# Changing a minibinder against a multicopper oxidase domain-containing protein

The target was a multicopper oxidase domain-containing protein from Bacillaceae.

Target sequence: MRITVLSSDSGGENLQVNAKDAATSKGTSHASEDLLFETIPDVDVSYDMNLSMGMNMGEGMTWQINDRVFPDTPPIQVEKGDIVRVDIANEGRLNHPMHLHGHRFQVEAEDGGAVVKDLINVKPGESYTIYFEADNKGEWLFHCHDNNHADRGMVTIVDYKSVFSPFELNQTNQP

Starting binder: MVRILRLRRAEKGNRAYYLVTVLDNGDRYLILVIAPADDPDIEDRIRRTIREAADTGGAPNFNVIRL

Predicted complex (target, then binder):
């Protein structure tokens, strides 16, 4: 199923684009003026994101990131200002539209084209490299946008290393 | 009007993680609520917090909530 993309709305609405369609649109006429990076900066954080299915303890199918089910999925740990690279691979047999909250990411095509979005549909056997800047401090979901897959574990978070709250200043001085 | 469609609880350490599927004005959202594992009133607190957030700021802005 294909969902219409509202390409002019950069900030709010959930957009789903096929990454291959995004790569082929590089050659059509769309200017890349909305890129996050004209040249990818030095990467501060690299994260491998392997998407798969598991069968678990009579509960049926689970949907996994890096062979884990949320909340045991590894977080993407960042500091504000980090350039983050995520290598996404779908080892399963179903589509996984992966949605990142709070940020947009740049998808790099093999032929040098690029597209910026916050949701990428990763089809069975596909792999993508995406980049974003950690410019929005908080905790942000990164998950399969299929509600059943997210509910059954295909969720992680972008977790900013907060070095400060009033109570966390005393973290090393436990009473 | 916001409606909670599903609330799934998982535990890790002394924390509970609630994946909450919310319907707000025809749109579905996933929200993560992180809370103490031993709070007996936690589901009522989650429901209230989500309704208050939807009433004041609109659903697209809530994402991860710590209680």
């Amino acid at each position: 199923m294909r969902i219409t993309v509202l390409s002019s709305d950069s900030g709010g609405e959930n957009l789903q684009v096929n990454a291959k369609d995004a790569a082929t649109s590089k050659g059509t006429s769309h200017a890349s003026e909305d890129l996050l990076f004209e040249t990818i900066p030095d990467v501060d954080v690299s994260y491998d994101m392997n998407l798969s299915m598991g069968m678990n303890m009579g509960e049926g199918m689970t949907w996994q990131i890096n062979d884990r089910v949320f909340p045991d999925t590894p977080p993407i740990q960042v500091e504000k200002g980090d350039i983050v690279r995520v290598d996404i691979a779908n080892e399963g047999r179903l589509n996984h539209p992966m949605h990142l909250h709070g940020h947009r990411f740049q998808v790099e095509a093999e032929d040098g084209g690029a597209v910026v979005k916050d949701l990428i549909n990763v089809k069975p056997g596909e792999s993508y490299t995406i980049y974003f800047e950690a410019d929005n401090k908080g905790e942000w979901l990164f998950h399969c946008h299929d509600n059943n897959h997210a509910d059954r574990g295909m969720v992680t978070i972008v977790d900013y290393k907060s070095v400060f709250s009033p109570f966390e200043l005393n973290q090393t001085n436990q009473p | 009007m916001v409606r909670i469609l599903r609330l799934r609880r998982a535990e890790k350490g002394n924390r509970a993680y609630y994946l909450v599927t919310v319907l707000d004005n025809g749109d579905r959202y996933l929200i993560l609520v992180i809370a103490p594992a031993d709070d007996p009133d936690i589901e009522d607190r989650i429901r209230r917090t989500i309704r208050e957030a939807a009433d004041t700021g609109g659903a697209p802005n809530f994402n991860v909530i710590r209680l």

All structures and binding effects below were computed, not measured.

## Round 1: L30R/L32Y

On the binder's third strand, L30 lay against target L141 and H143, and L32 against target F70, L141 and I157. The predicted verdict on L30R/L32Y was strongly detrimental, so the starting design remained the incumbent. No reliable bound arrangement emerged. A charge and a bulky polar ring probably suited this largely hydrophobic patch poorly.

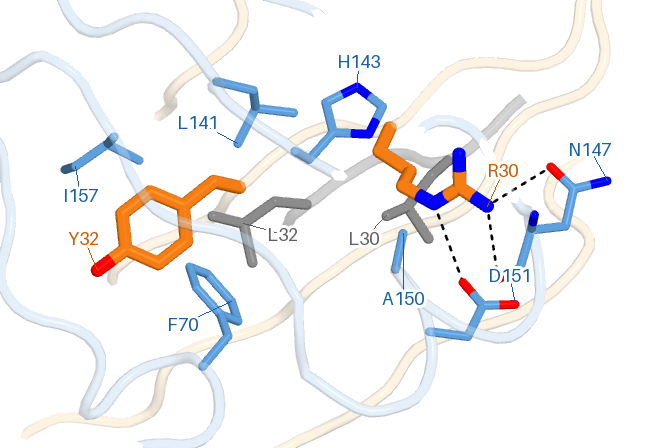
L30R/L32Y, with old side chains gray, new ones orange, and target residues including F70, L141, H143 and I157 blue. In every panel, a dashed line is a polar contact in that particular model; some don't hold up in repeat predictions, and the text doesn't count them.

## Round 2: R6D/Y17V

Binder R6, on the first strand, formed a salt bridge with target D151, while Y17, on the second, rested on target F70 and P71. R6D/Y17V was predicted to bind more loosely than the incumbent and was dropped. Its placement was uncertain. Aspartate may have repelled D151, and valine may have been too short to replace the ring.

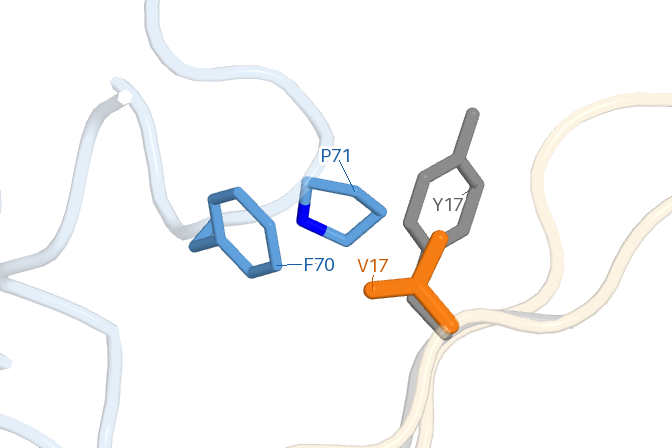
Y17V laid onto the earlier pose, beside target F70 and P71.

## Round 3: N14G/D27E

Neither N14, in a binder loop, nor D27, on the third strand, touched the target consistently. With N14G/D27E introduced, predicted affinity held about steady, and the incumbent stayed. Neither new residue made a lasting contact. The pose shifted and binder R6 gained a hydrogen bond to target N148, without evident net benefit.

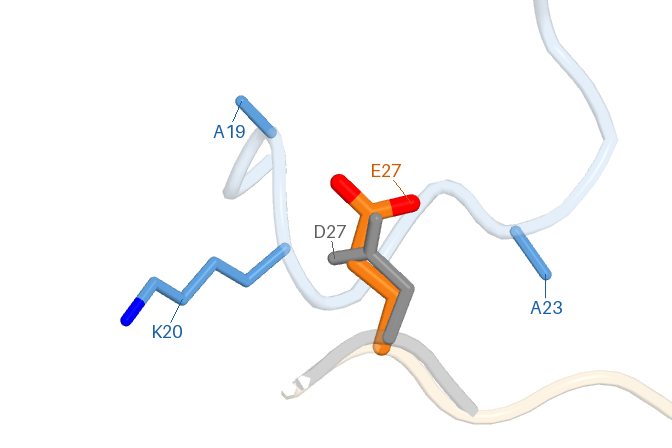
D27E near target A19, K20 and A23, with the old binder laid onto the new pose.

## Round 4: E11M/L30I

Binder E11, on the first strand, had no regular partner, whereas L30 touched target L141 and H143. E11M/L30I was computed to be highly detrimental and was discarded. The variant could not be placed with confidence. L30I was the likelier cause, since isoleucine branches closer to the backbone and may not fit where leucine did.

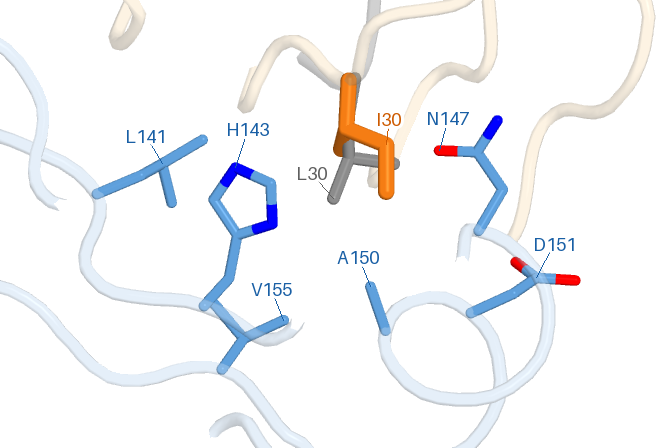
L30I with target residues including L141, H143 and A150.

## Round 5: Y17F/D27E/V64I

Binder Y17 contacted target F70 and P71, D27 had no steady partner, and V64, on the fourth strand, met target E139 and L141. Y17F/D27E/V64I was predicted to bind more tightly and became the incumbent.

F17 kept both ring contacts, E27 stayed free, and I64 additionally reached target I157. The pose shifted, with binder R6 hydrogen bonding to target N148. That bond had also appeared in round 3 without a gain, so fuller hydrophobic packing seemed the better explanation, though no change was isolated.

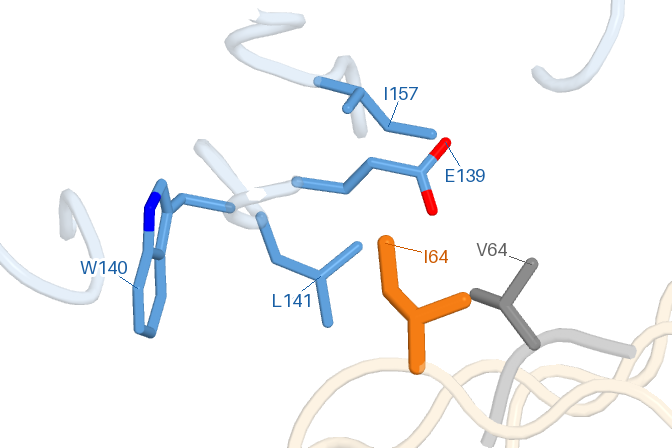
V64I with target E139, W140, L141 and I157.

## Round 6: N25Y/I64M

Binder loop residue N25 made no lasting contact, while I64 sat against target E139, L141 and I157. With N25Y/I64M introduced, modelled affinity fell sharply, and the pair was rejected. There was no dependable pose to inspect. Flexible methionine may have filled the site less well than the compact, strand-favoring isoleucine or valine.

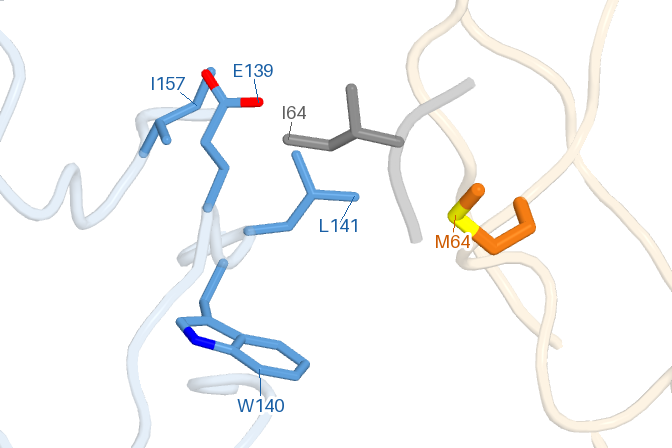
I64M laid onto the earlier pose, with target E139, W140, L141 and I157.

## Round 7: R3K/L19I

R3, on the binder's first strand, had no stable contact, and L19, on the second, spanned target F70, D151 and V155. The computed verdict on R3K/L19I was strongly detrimental, leaving the incumbent in place. In a shifted pose, K3 remained unengaged and I19 retained only D151. Losing both hydrophobic partners suggested that leucine's shape mattered here.

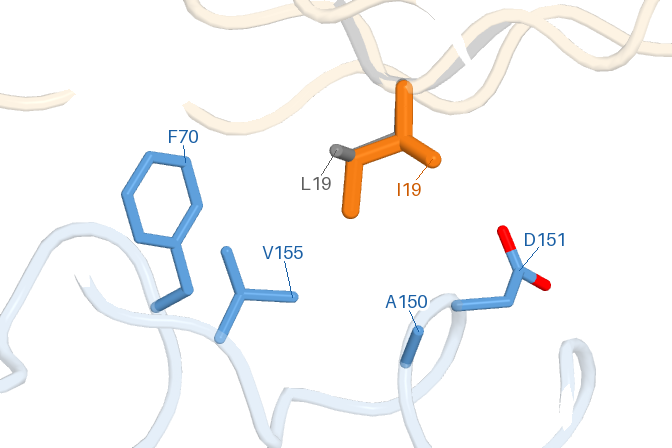
L19I with target F70, A150, D151 and V155, the old binder laid onto the new pose.

## Round 8: F17M/L30T/N63H

Binder F17 covered target F70 and P71, and L30 met target L141 and H143. Binder loop residue N63 leaned on target W140 and hydrogen bonded to target H101 and the backbone of E139 and L141. F17M/L30T/N63H was predicted to bind far more loosely and was set aside.

No convincing complex resulted. Removing the ring, shortening the leucine to a polar residue and disturbing the amide's hydrogen bonds could each have contributed.

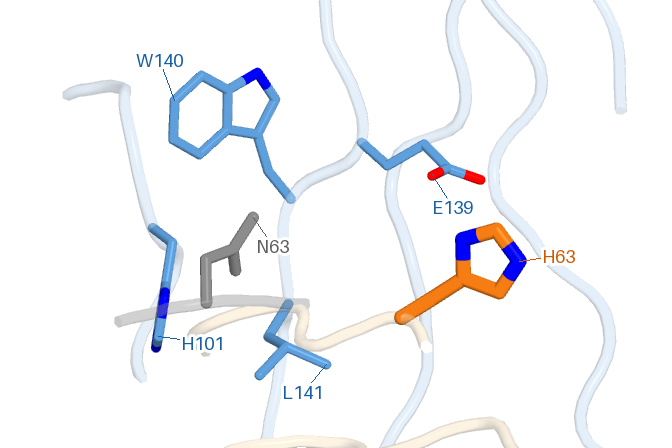
N63H laid onto the earlier pose, with target H101, E139, W140 and L141.

## Round 9: L19F/L30F/I64V

Binder L19 touched target F70, D151 and V155; L30 touched target L141 and H143; and I64 touched target E139, L141 and I157. With L19F/L30F/I64V introduced, predicted affinity dropped steeply, and the incumbent stood.

F30 added target A150 and V155, but F19 lost V155 and V64 kept only L141. Binder N63 gained packing against L141, while binder R8 lost both a salt bridge to target E59 and a like-charge approach to target R152. The larger rings may have pushed the sheet into its shifted position.

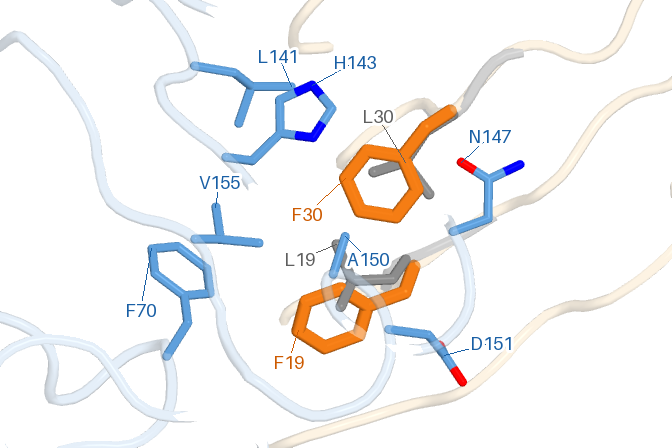
L19F/L30F with target residues including F70, H143 and V155, the old binder laid onto the new pose.

## Round 10: F17D/R66L

Binder F17 lay on target F70 and P71, and R66, on the fourth strand, formed a salt bridge with target E139. F17D/R66L was computed to be detrimental and was not kept. The binder adopted a different pose, with D17 near the like-charged E139 and L66 lacking a steady partner. Giving up both ring packing and a charge pair probably explained the loss.

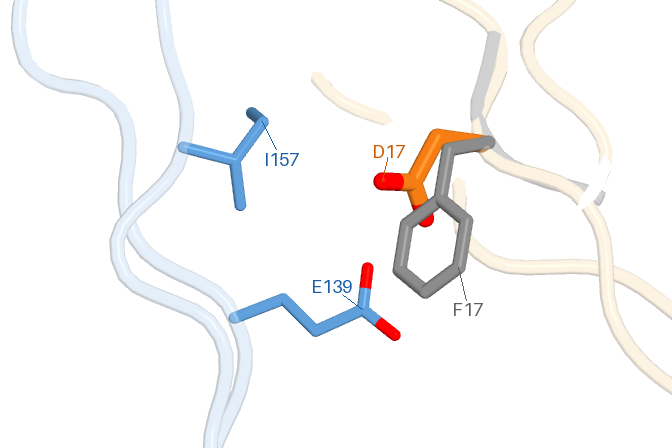
F17D with target E139 and I157, the old binder laid onto the new pose.

## Round 11: L5I/I64F

L5, on the binder's first strand, had no consistent contact, while I64 nestled against target E139, L141 and I157. L5I/I64F was predicted to be much looser than the incumbent and was dropped. In a different pose, I5 stayed unengaged and F64 merely grazed target V5. The ring was presumably too large for the original site.

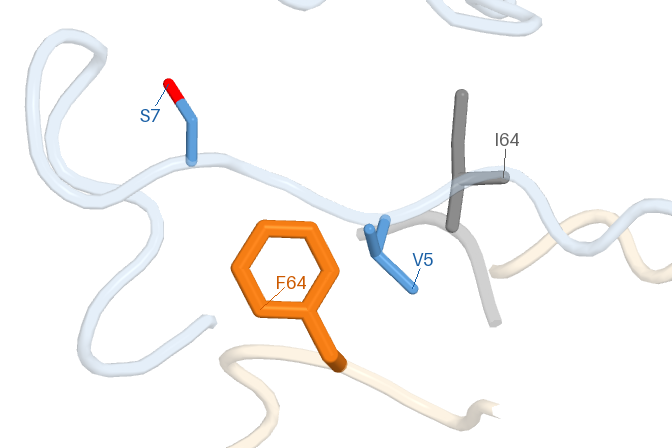
I64F with target V5 and S7, the old binder laid onto the new pose.

## Round 12: F62K/N63Q

Binder loop residue F62 only brushed target H101, while N63 held its hydrogen bonds to target H101, E139 and L141 and rested on W140. With F62K/N63Q introduced, computed affinity fell a long way, and neither change was kept. No trustworthy pose was found. Glutamine's extra carbon may have misplaced the amide, although losing F62 could also have unsettled the loop.

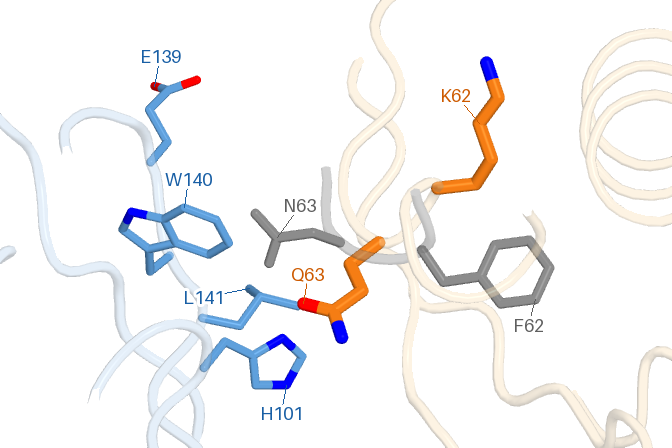
F62K/N63Q laid onto the earlier pose, with target H101, E139, W140 and L141.

## Round 13: L23E/N25E/R28P

Binder L23, on the second strand, and loop residue N25 had no steady partners, while R28, on the third strand, skimmed target N147. The predicted verdict on L23E/N25E/R28P was detrimental, so the incumbent remained. The pose shifted, but contacts at these positions were unchanged and offered no explanation. Proline, lacking a backbone NH, might have weakened the sheet.

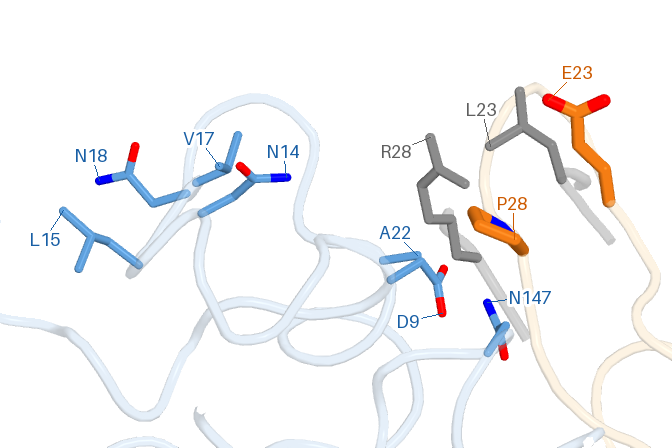
L23E/R28P with target residues including L15, V17, N18 and N147.

## Round 14: R28N/I46V

Binder R28 made only glancing contact with target N147, and I46, in the binder's helix, had no regular target partner. R28N/I46V was predicted to bind more tightly and became the incumbent. In a shifted pose, N28 lightly touched target H145 and N147, while V46 stayed unengaged. These faint contacts did not clearly explain the gain.

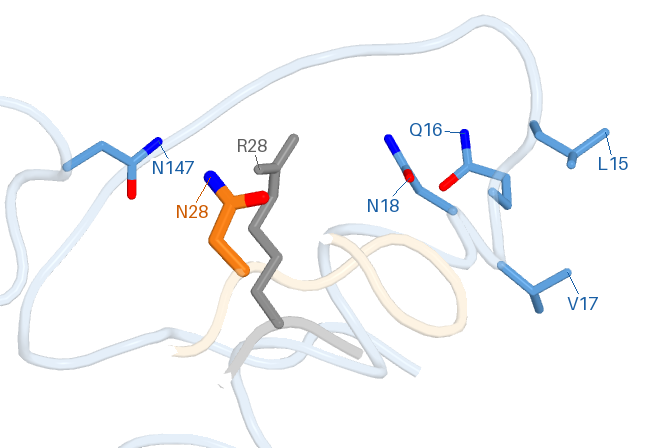
R28N with target L15, Q16, V17, N18 and N147.

## Round 15: R6L/R8Q/L19Y

Binder R6 formed a salt bridge with target D151, R8 lay against target D151 and the like-charged R152, and L19 met target F70, D151 and V155. With R6L/R8Q/L19Y introduced, expected affinity fell heavily, and the variant was discarded. Its binding mode was unresolved. Any relief of repulsion was probably outweighed by losing the salt bridge or crowding position 19.

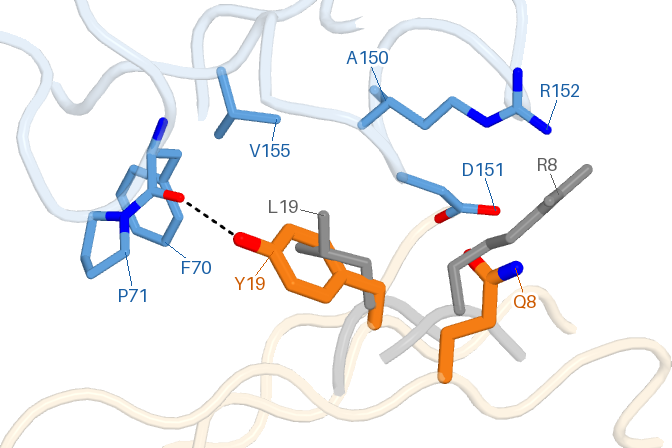
R8Q/L19Y with target residues including F70, D151, R152 and V155.

## Round 16: D39L/P60E

D39 and P60 sat in binder loops without lasting target contacts. The computed verdict on D39L/P60E was beneficial, and it became the incumbent. The pose shifted, but neither L39 nor E60 engaged the target steadily, so the contacts left the gain unexplained. An indirect effect through loop shape was one possibility.

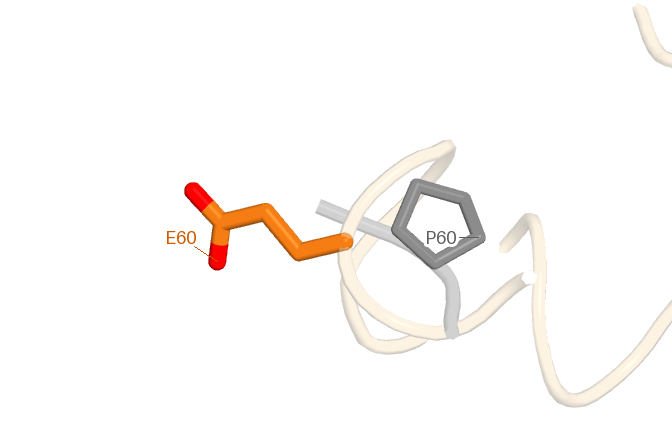
P60E, with the old binder laid onto the new pose and no target residue near enough to draw.

## Round 17: E27Q/L30H

By now binder E27 hydrogen bonded to target T4, and L30 lay against target H143 and A150. E27Q/L30H was predicted to bind far more loosely than the incumbent and was rejected.

Q27 lost the T4 bond, while H30 kept both partners and added packing and a hydrogen bond with target N147. As the pose shifted, binder L19 traded target F70 and D151 for A150, and binder T21 lost target N147. The new polar contact apparently could not repay these losses.

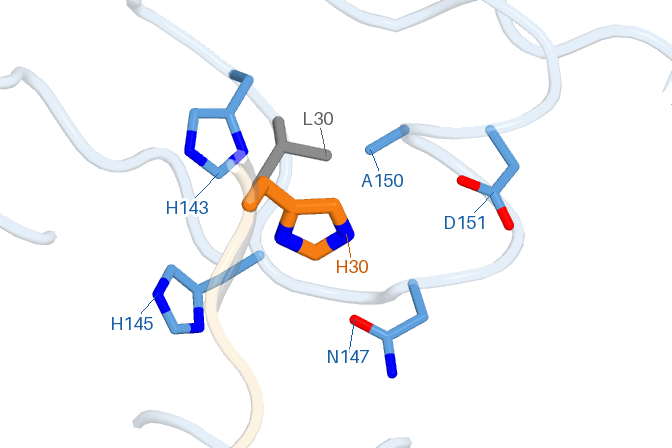
L30H with target residues including H143, N147 and A150, the old binder laid onto the new pose.

## The final design

The best design came from round 16. It carried Y17F/D27E/R28N/D39L/I46V/P60E/V64I and was predicted to bind far better than the start, with a confidently modelled interface.

Final binder: MVRILRLRRAEKGNRAFYLVTVLDNGENYLILVIAPADLPDIEDRVRRTIREAADTGGAENFNIIRL

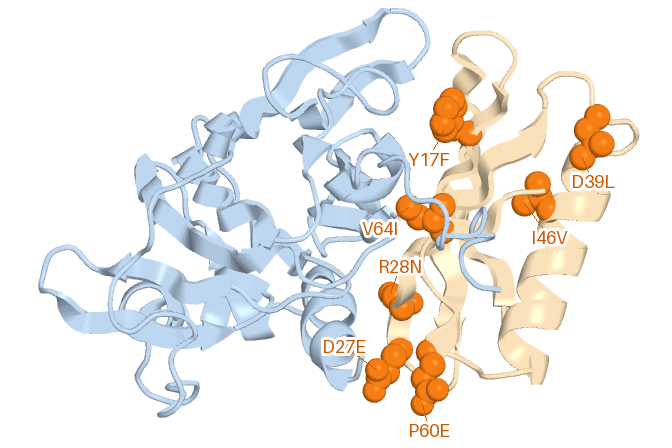
The whole final complex, with the target pale blue, the binder pale orange and side chains that differ from the start as orange spheres.

## What the target wants from a binder

The predictions favored a closely fitted hydrophobic sheet face. That meant binder F17 over target F70 and P71, L19 against target F70, D151 and V155, L30 against target H143 and A150, and L32 against target F70 and L141. Binder position 64 suited a compact branched side chain, with isoleucine reaching target I157.

Around that face, they favored binder N63 for its hydrogen bonds to target H101 and the E139 and L141 backbone. They also favored positive side chains opposite target acids: binder R6 and R8 at D151, K12 at D72, and R66 at E139. Changes at the rim or outside the interface brought predicted gains too, for unclear reasons.

The predictions argued against removing the ring at binder position 17 or the salt bridges at 6 and 66, replacing N63, or putting methionine or phenylalanine at 64. These changes always came with others, so individual blame remained an inference. The most repeated warning concerned L19 and L30: every variant that replaced either, even with isoleucine, was predicted to bind far worse.